The target is the hydroxyphenylacetyl-CoA thioesterase PaaI from Gammaproteobacteria: MDTEALYKSDPALKILGIQLISIGSGRAEMTMTVTPEMNNAYGICHGGYIFTLADSAFAYACNSYDFDAVAQTCTIDYMRPGKTGSLLTAVAEQKSQGRLTGLYDITISDEDQKIIAFFRGKSFRV

The starting binder is an antibody Fv: VH: QVQLLESGGGLVQPGGSLRLSCAASGFTLKENVMSWVRQAPGKGLEWVSGIYGVVGNTYYADSVKGRFTISRDNSKNTLYLQMNSLRAEDTAVYYCARLAHGPTPETYFDYWGQGTLVTVSS VL: QSVLTQPPSASGTPGQRVTISCSGSSSNKGINYISWYQQLPGTAPKLLIYKNDKRPSGVPDRFSGSKSGTSASLAISGLQSEDEADYYCSARDVSKNSFVFGGGTKLTVL

Structure prediction before any mutation:
Amino acid sequence: MDTEALYKSDPALKILGIQLISIGSGRAEMTMTVTPEMNNAYGICHGGYIFTLADSAFAYACNSYDFDAVAQTCTIDYMRPGKTGSLLTAVAEQKSQGRLTGLYDITISDEDQKIIAFFRGKSFRV
Amino acid sequence: QVQLLESGGGLVQPGGSLRLSCAASGFTLKENVMSWVRQAPGKGLEWVSGIYGVVGNTYYADSVKGRFTISRDNSKNTLYLQMNSLRAEDTAVYYCARLAHGPTPETYFDYWGQGTLVTVSS
Amino acid sequence: QSVLTQPPSASGTPGQRVTISCSGSSSNKGINYISWYQQLPGTAPKLLIYKNDKRPSGVPDRFSGSKSGTSASLAISGLQSEDEADYYCSARDVSKNSFVFGGGTKLTVL
């Protein structure tokens, strides 16, 4: 996958301000600043935006090879709230790669390096 | 077998320009966060600039903003620092350095080059 | 000015334990992990401690790091003449995607 071209044209990332920091060899690092518009009724980042950040890191990591892959299963465990104004960082790392399926762990942390969420993605090669 | 080799330093007059190079081997440059760090003679280390990620977002210390430009050529696996409007206080050994990888954003450089000396003098 | 403050010098005799402090300002958001670098005369810096207290492979266990609040410390036990070097603490400012170094400490082995 030409992930640089994909990133430059990705409209969801532009809308959310998600930036690709590094990518390669089944790893990706992406960031997102929590805006007030992302808040839920409790005044903290809506879990759906945290999921989108993690899913984006997962997608770029599994497509960092010379083959294409899509998400098959994604799970997320929320550990701490994402505060308005915080810089959230998702780091995706491949844990296993078979011929058709891959397993990835994504850790989301804030600028204080406190864990916000853990995400696991199972990829399927297409 | 990670290696970083800086070159391009030398003597330049105030107001002049220089371009530094850092040839990387043993890893793919665009997969890594890279920085320039400098050290004036007899002084401490000062972070100068960093280039992040696939699209190459760039960041600068306030002391060099608007005068220095970090860039890379991924086909040559080489990092650059274009230094314009040089001043005497820019005299330093310039190191390139690689940020470590981990399951969270890392905060330290695991590999450094040996540096290249830039002298800005009349 | 530097966010991280170190004493400009330290000294000890062979076999002794020496500590080097690194103090940060509470106003600097995003500075949570301290790394330490050793710089021998005429050489590039070398990573000594990362994430406050972890040693990379090849660094002797007589080097140790700690952090409490905004204050960090590098300890060198069993001091040897080869430990004579400059030592720098460092942190990443994640909000600015930048790095800061302390002013450095020159360690003299007497």
């Amino acid at each position: 996958m030409d992930t640089e071209a994909l990133y430059k044209s990705d409209p969801a990332l532009k809308i959310l301000g998600i930036q690709l920091i590094s990518i390669g060899s089944g790893r990706a690092e992406m960031t997102m600043t929590v805006t007030p518009e992302m808040n839920n009724a409790y005044g903290i980042c809506h879990g759906g935006y945290i999921f989108t950040l993690a899913d984006s890191a997962f997608a770029y990591a599994c497509n960092s090879y010379d083959f294409d892959a899509v998400a098959q299963t994604c799970t997320i465990d929320y550990m701490r709230p994402g505060k308005t104004g915080s810089l959230l960082t998702a780091v995706a790392e491949q844990k296993s790669q078979g011929r058709l399926t891959g397993l990835y762990d994504i850790t989301i942390s804030d600028e204080d390096q406190k864990i916000i969420a853990f995400f696991r993605g199972k990829s399927f090669r297409v | 077998q990670v290696q970083l080799l800086e070159s391009g330093g030398g003597l330049v007059q105030p107001g002049g320009s220089l371009r530094l190079s850092c040839a990387a081997s043993g890893f793919t440059l665009k997969e890594n966060v890279m920085s320039w760090v400098r050290q004036a003679p007899g002084k401490g280390l000062e972070w100068v600039s960093g280039i992040y990620g696939v699209v190459g977002n760039t960041y600068y210390a306030d002391s060099v903003k608007g005068r220095f430009t970090i860039s890379r050529d991924n086909s040559k696996n080489t990092l650059y620092l274009q230094m314009n409007s040089l001043r005497a206080e820019d005299t330093a050994v310039y190191y390139c350095a690689r940020l470590a990888h981990g399951p969270t954003p890392e905060t330290y450089f695991d590999y450094w080059g040996q540096g290249t000396l830039v002298t800005v003098s009349s | 000015q530097s966010v991280l403050t170190q004493p400009p010098s330290a000294s000890g005799t062979p076999g002794q334990r020496v500590t080097i402090s690194c103090s940060g300002s509470s106003s600097n958001k995003g500075i949570n992990y301290i790394s330490w670098y050793q710089q021998l005369p005429g050489t590039a810096p070398k990573l000594l401690i990362y994430k406050n207290d972890k040693r990379p492979s090849g660094v002797p266990d007589r080097f140790s790091g700690s952090k409490s609040g905004t204050s960090a410390s590098l300890a060198i036990s069993g001091l040897q003449s080869e430990d004579e070097a400059d030592y720098y603490c460092s942190a990443r400012d994640v909000s600015k995607n930048s790095f800061v170094f302390g002013g450095g400490t020159k360690l003299t082995v007497l």

Numbering is sequential along each chain. The site lies mainly on the target's strands and loops. Heavy CDR-H1 and CDR-H2 meet target Leu20 to Gly24 and helical Glu4 and Tyr7, CDR-H3 reaches Arg27, Thr89, Val91 and Gln113, and light CDR-L1 rests on Asp112 and Gln113. All structures and outcomes here are predicted, and none is measured.

## Step 1: heavy P105I, light V94I

Taken together, heavy P105I and light V94I appear to disfavor binding in the model. Heavy Pro105 packs against target Thr89 and Val91 and hydrogen-bonds through its backbone to Gln113, while light Val94 grazes Leu87 and Glu111. The variant has no reliable pose, and neither replacement can be singled out from this step.

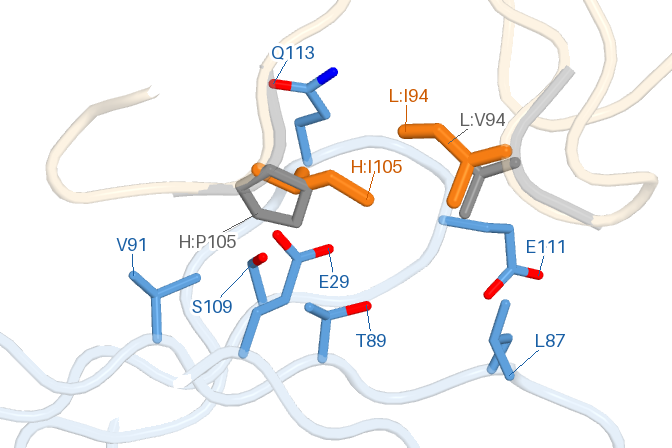
Heavy P105I and light V94I near target Thr89, Val91 and Glu111, with old side chains gray, new ones orange and target residues blue. Throughout, dashed lines are the polar contacts of just the one model drawn; some don't hold up in repeat predictions, and the text doesn't count them.

## Step 2: heavy V55T, light G30P

Heavy V55T with light G30P greatly weakens predicted binding. Heavy Val55 lies against target Tyr7, and light Gly30 brushes Glu111 and Asp112. Threonine makes a hydrophobic contact more polar and proline restricts the backbone; either might explain why the complex becomes uncertain.

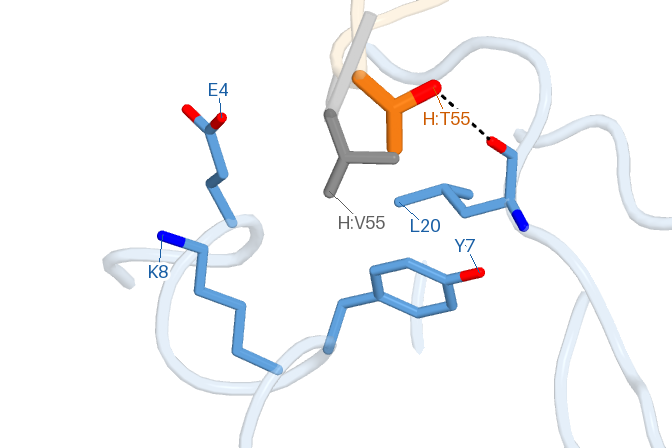
Heavy V55T near target Glu4, Tyr7 and Leu20.

## Step 3: heavy P105I

The short version for heavy P105I alone: likely much worse binding. No dependable arrangement succeeds the proline's contacts with target Thr89, Val91 and Gln113. Isoleucine is also hydrophobic, which suggests that the ring's compact shape or its hold on CDR-H3 is what matters.

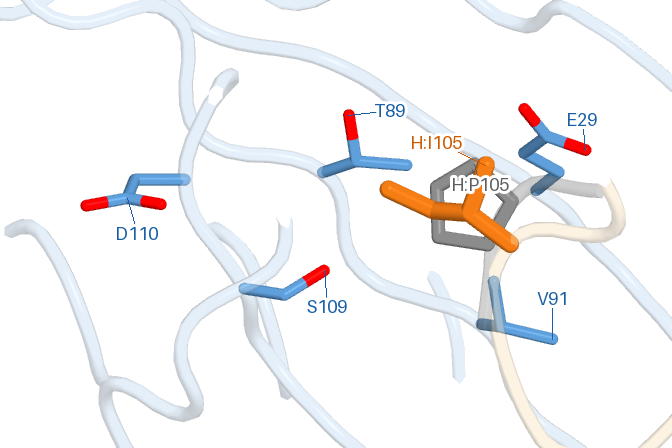
Heavy P105I near target Thr89, Val91 and Ser109.

## Step 4: heavy T104N, light G30D

If the binder takes on heavy T104N and light G30D, its engagement with the target will likely be severely impaired. Heavy Thr104 skims a patch including target Val91, Thr107 and Ile115, which may suit the more polar asparagine poorly. Light Asp30 could be repelled by target Glu111 and Asp112. The variant's placement is too uncertain to check either idea.

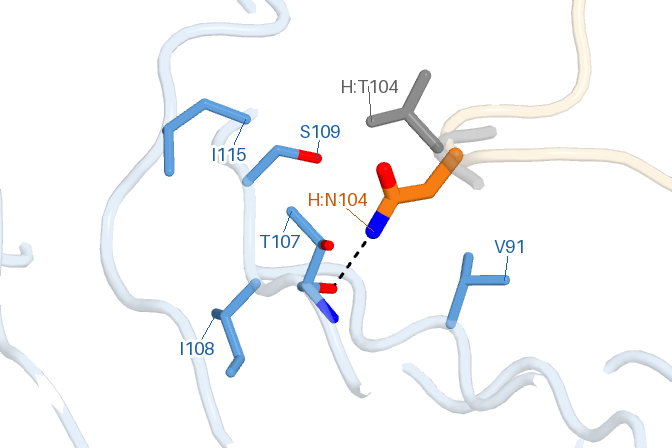
Heavy T104N near target Val91, Thr107 and Ile115.

## Step 5: heavy E31R, heavy E106Y

As a pair, heavy E31R and E106Y appear strongly to disfavor binding in the model. Heavy Glu31 sits against target Ile23 and Gly24, whereas heavy Glu106 has no stable contact. Two negative charges give way to bulkier side chains, one positive, and no clear pose remains. The contacts do not explain the loss.

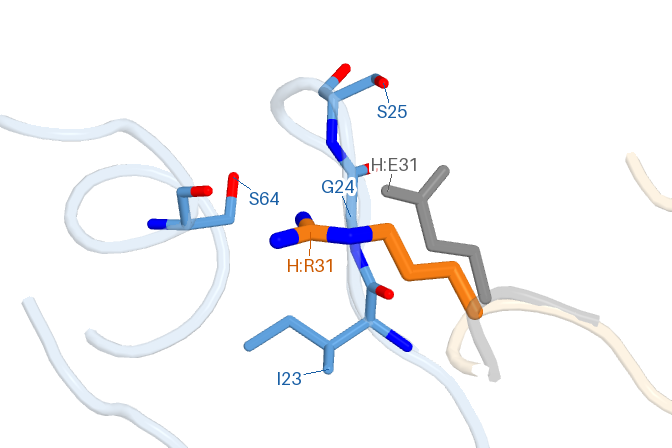
Heavy E31R, laid onto the parent's pose, near target Ile23, Gly24 and Ser25.

## Step 6: heavy G53D, heavy V55A

Heavy G53D with V55A weakens predicted binding. Heavy Gly53 forms a backbone-to-backbone hydrogen bond with target Ile21, where a side chain might intrude, and alanine offers target Tyr7 less surface than valine. The new contacts cannot be assigned reliably.

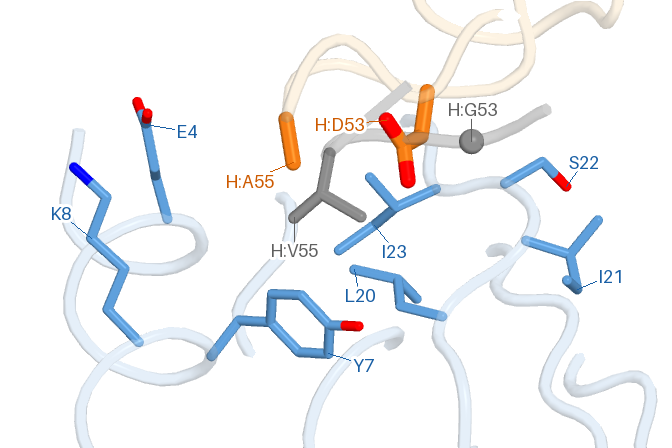
Heavy G53D and V55A near target Tyr7, Leu20 and Ile21.

## Step 7: heavy G53V

The short version for heavy G53V: likely much worse binding. The model no longer settles on a pose. As with aspartate, the added side chain may obstruct the backbone's approach to target Ile21 or disfavor a loop shape that glycine allows.

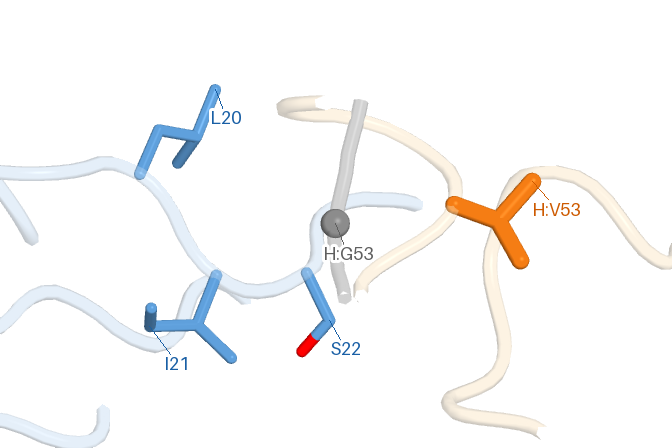
Heavy G53V, laid onto the parent's pose, near target Leu20, Ile21 and Ser22.

## Step 8: light Y33F

If the binder takes on light Y33F, its engagement with the target will likely be preserved. Both rings rest against target Gln113, so the hydroxyl seems dispensable. With no clear gain, the starting design remains the parent sequence.

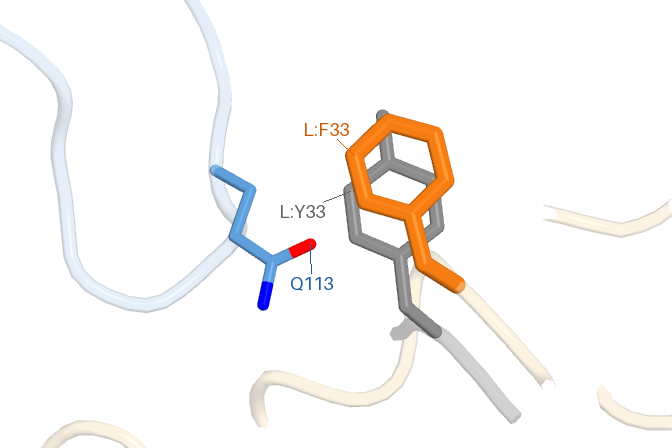
Light Y33F beside target Gln113.

## Step 9: light V94I

Taken on its own, light V94I appears to favor binding in the model. Valine only grazes target Leu87 and Glu111, whereas isoleucine packs against Glu111 and Gln113, plausibly reaching their aliphatic portions with its extra carbon. The loss in step 1 therefore probably stems from heavy P105I. Light Ile94 enters the parent sequence.

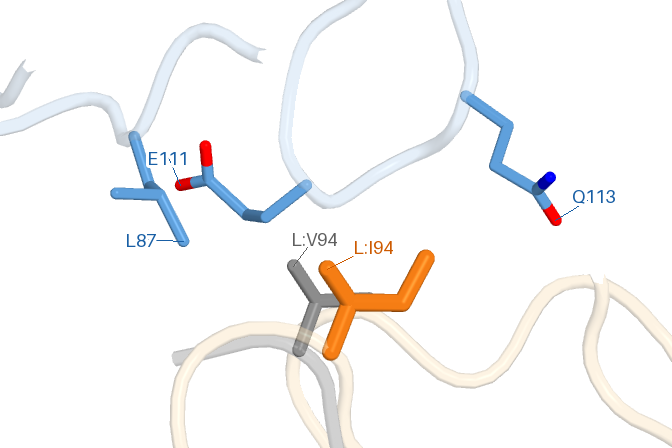
Light V94I near target Leu87, Glu111 and Gln113.

## Step 10: light G30E, light I94L

Light G30E with I94L greatly weakens predicted binding, and the pose becomes doubtful. Glutamate brings negative charge toward target Glu111 and Asp112, while leucine shifts the branch of the side chain that meets Glu111 and Gln113. Either could be responsible, and the parent sequence stands.

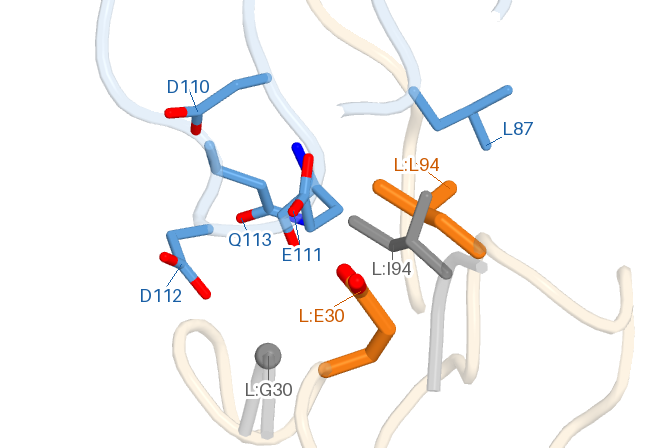
Light I94L and G30E near target Glu111, Asp112 and Gln113.

## Step 11: light Y33N, light S95K

The short version for light Y33N with S95K: likely better binding. Light Asn33 keeps the contact with target Gln113. Light Lys95 retains serine's packing against target Glu111 and adds a hydrogen bond to the backbone of Gly85. Its reach and positive charge plausibly suit this acidic area, although its effect is not isolated. Both replacements carry forward.

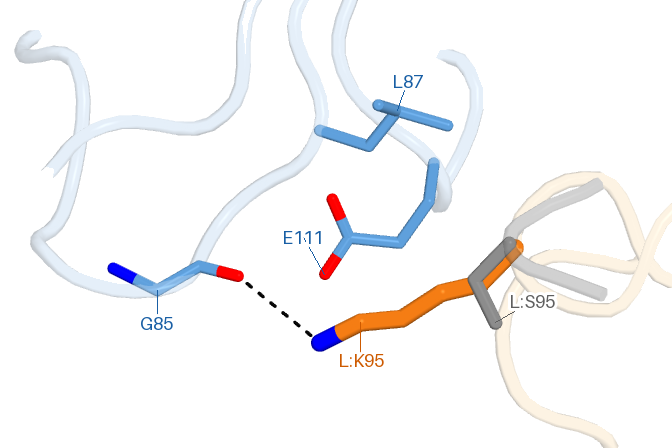
Light S95K near target Gly85, Leu87 and Glu111.

## Step 12: heavy Y52D, light N33Y

If the binder takes on heavy Y52D and light N33Y, its engagement with the target will likely be enhanced. Heavy Tyr52 by now only brushes target Ile21, whereas Asp52 packs against it. Heavy Val54 also gains contact with Ile21, and heavy Val55 meets target Gln19 and forms a backbone-to-backbone hydrogen bond with Leu20. The smaller residue may let CDR-H2 settle closer, but the restored light Tyr33, still against target Gln113, could also contribute. Both join the parent sequence.

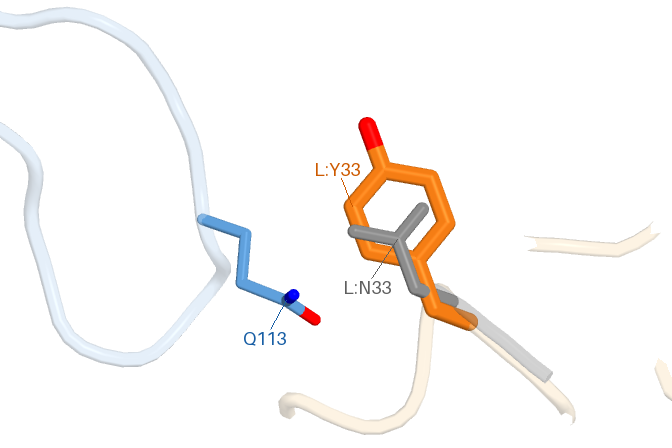
Light N33Y beside target Gln113.

## Step 13: heavy G102S, heavy T104I

Taken together, heavy G102S and T104I appear strongly to disfavor binding in the model. The backbone of heavy Gly102 hydrogen-bonds to target Arg27, and heavy Thr104 now rests on target Thr107. Both replacements add bulk that may crowd CDR-H3, though no trustworthy pose confirms this.

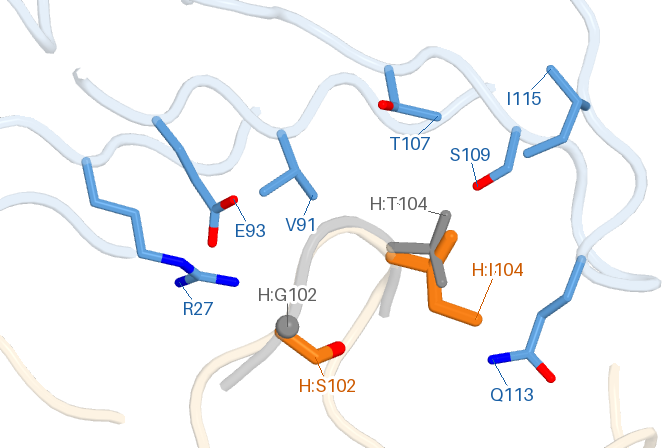
Heavy T104I and G102S near target Arg27, Val91 and Thr107.

## Step 14: heavy G102N, heavy T107L

Heavy G102N with T107L greatly weakens predicted binding, leaving the interface unresolved. Heavy Thr107 makes only glancing contact with target Gln113. Losing the glycine that bonds to target Arg27 is shared with step 13, making it the likelier, though unproven, cause.

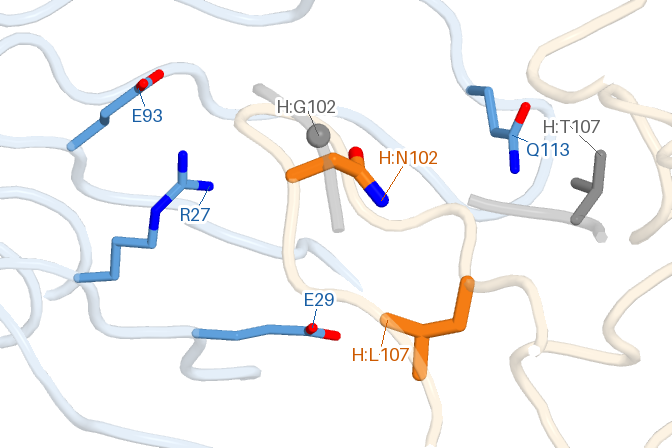
Heavy G102N and T107L near target Arg27, Glu29 and Gln113.

## What the predictions favor

The best design is the parent sequence from step 12: VH: QVQLLESGGGLVQPGGSLRLSCAASGFTLKENVMSWVRQAPGKGLEWVSGIDGVVGNTYYADSVKGRFTISRDNSKNTLYLQMNSLRAEDTAVYYCARLAHGPTPETYFDYWGQGTLVTVSS VL: QSVLTQPPSASGTPGQRVTISCSGSSSNKGINYISWYQQLPGTAPKLLIYKNDKRPSGVPDRFSGSKSGTSASLAISGLQSEDEADYYCSARDIKKNSFVFGGGTKLTVL

It carries heavy Y52D, light V94I and light S95K, has a confidently modelled interface, and is predicted to bind far better than the start.

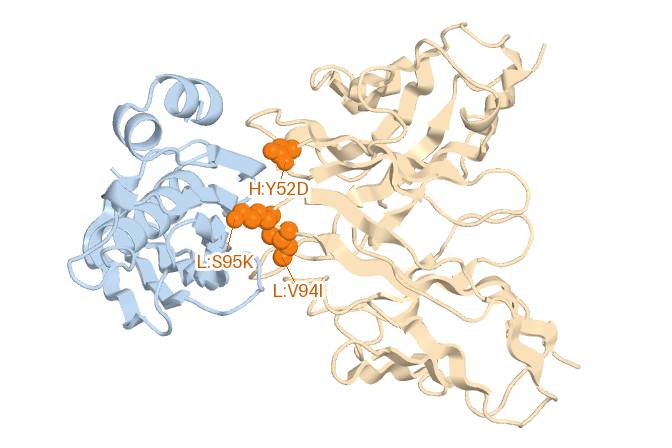
The final complex, with the target pale blue, the binder pale orange and side chains that differ from the start as orange spheres.

Along target Gln19 to Ser22, the predictions favor close backbone pairing, with glycine at heavy 53, valines at 54 and 55, and possibly a small residue such as aspartate at 52. Across target Arg27, Thr89 and Thr107, they favor a compact CDR-H3 retaining heavy Gly102, Thr104 and Pro105. Near target Glu111 to Gln113, they favor isoleucine at light 94 and probably lysine at 95, with light Gly30 and Asn32 hydrogen-bonding to the target loop; light 33 is more tolerant.

The clearest things to avoid are valine at heavy 53 and isoleucine at heavy 105. Side chains at heavy 102, and acids or proline at light 30, are also suspect, although they appear only in paired replacements.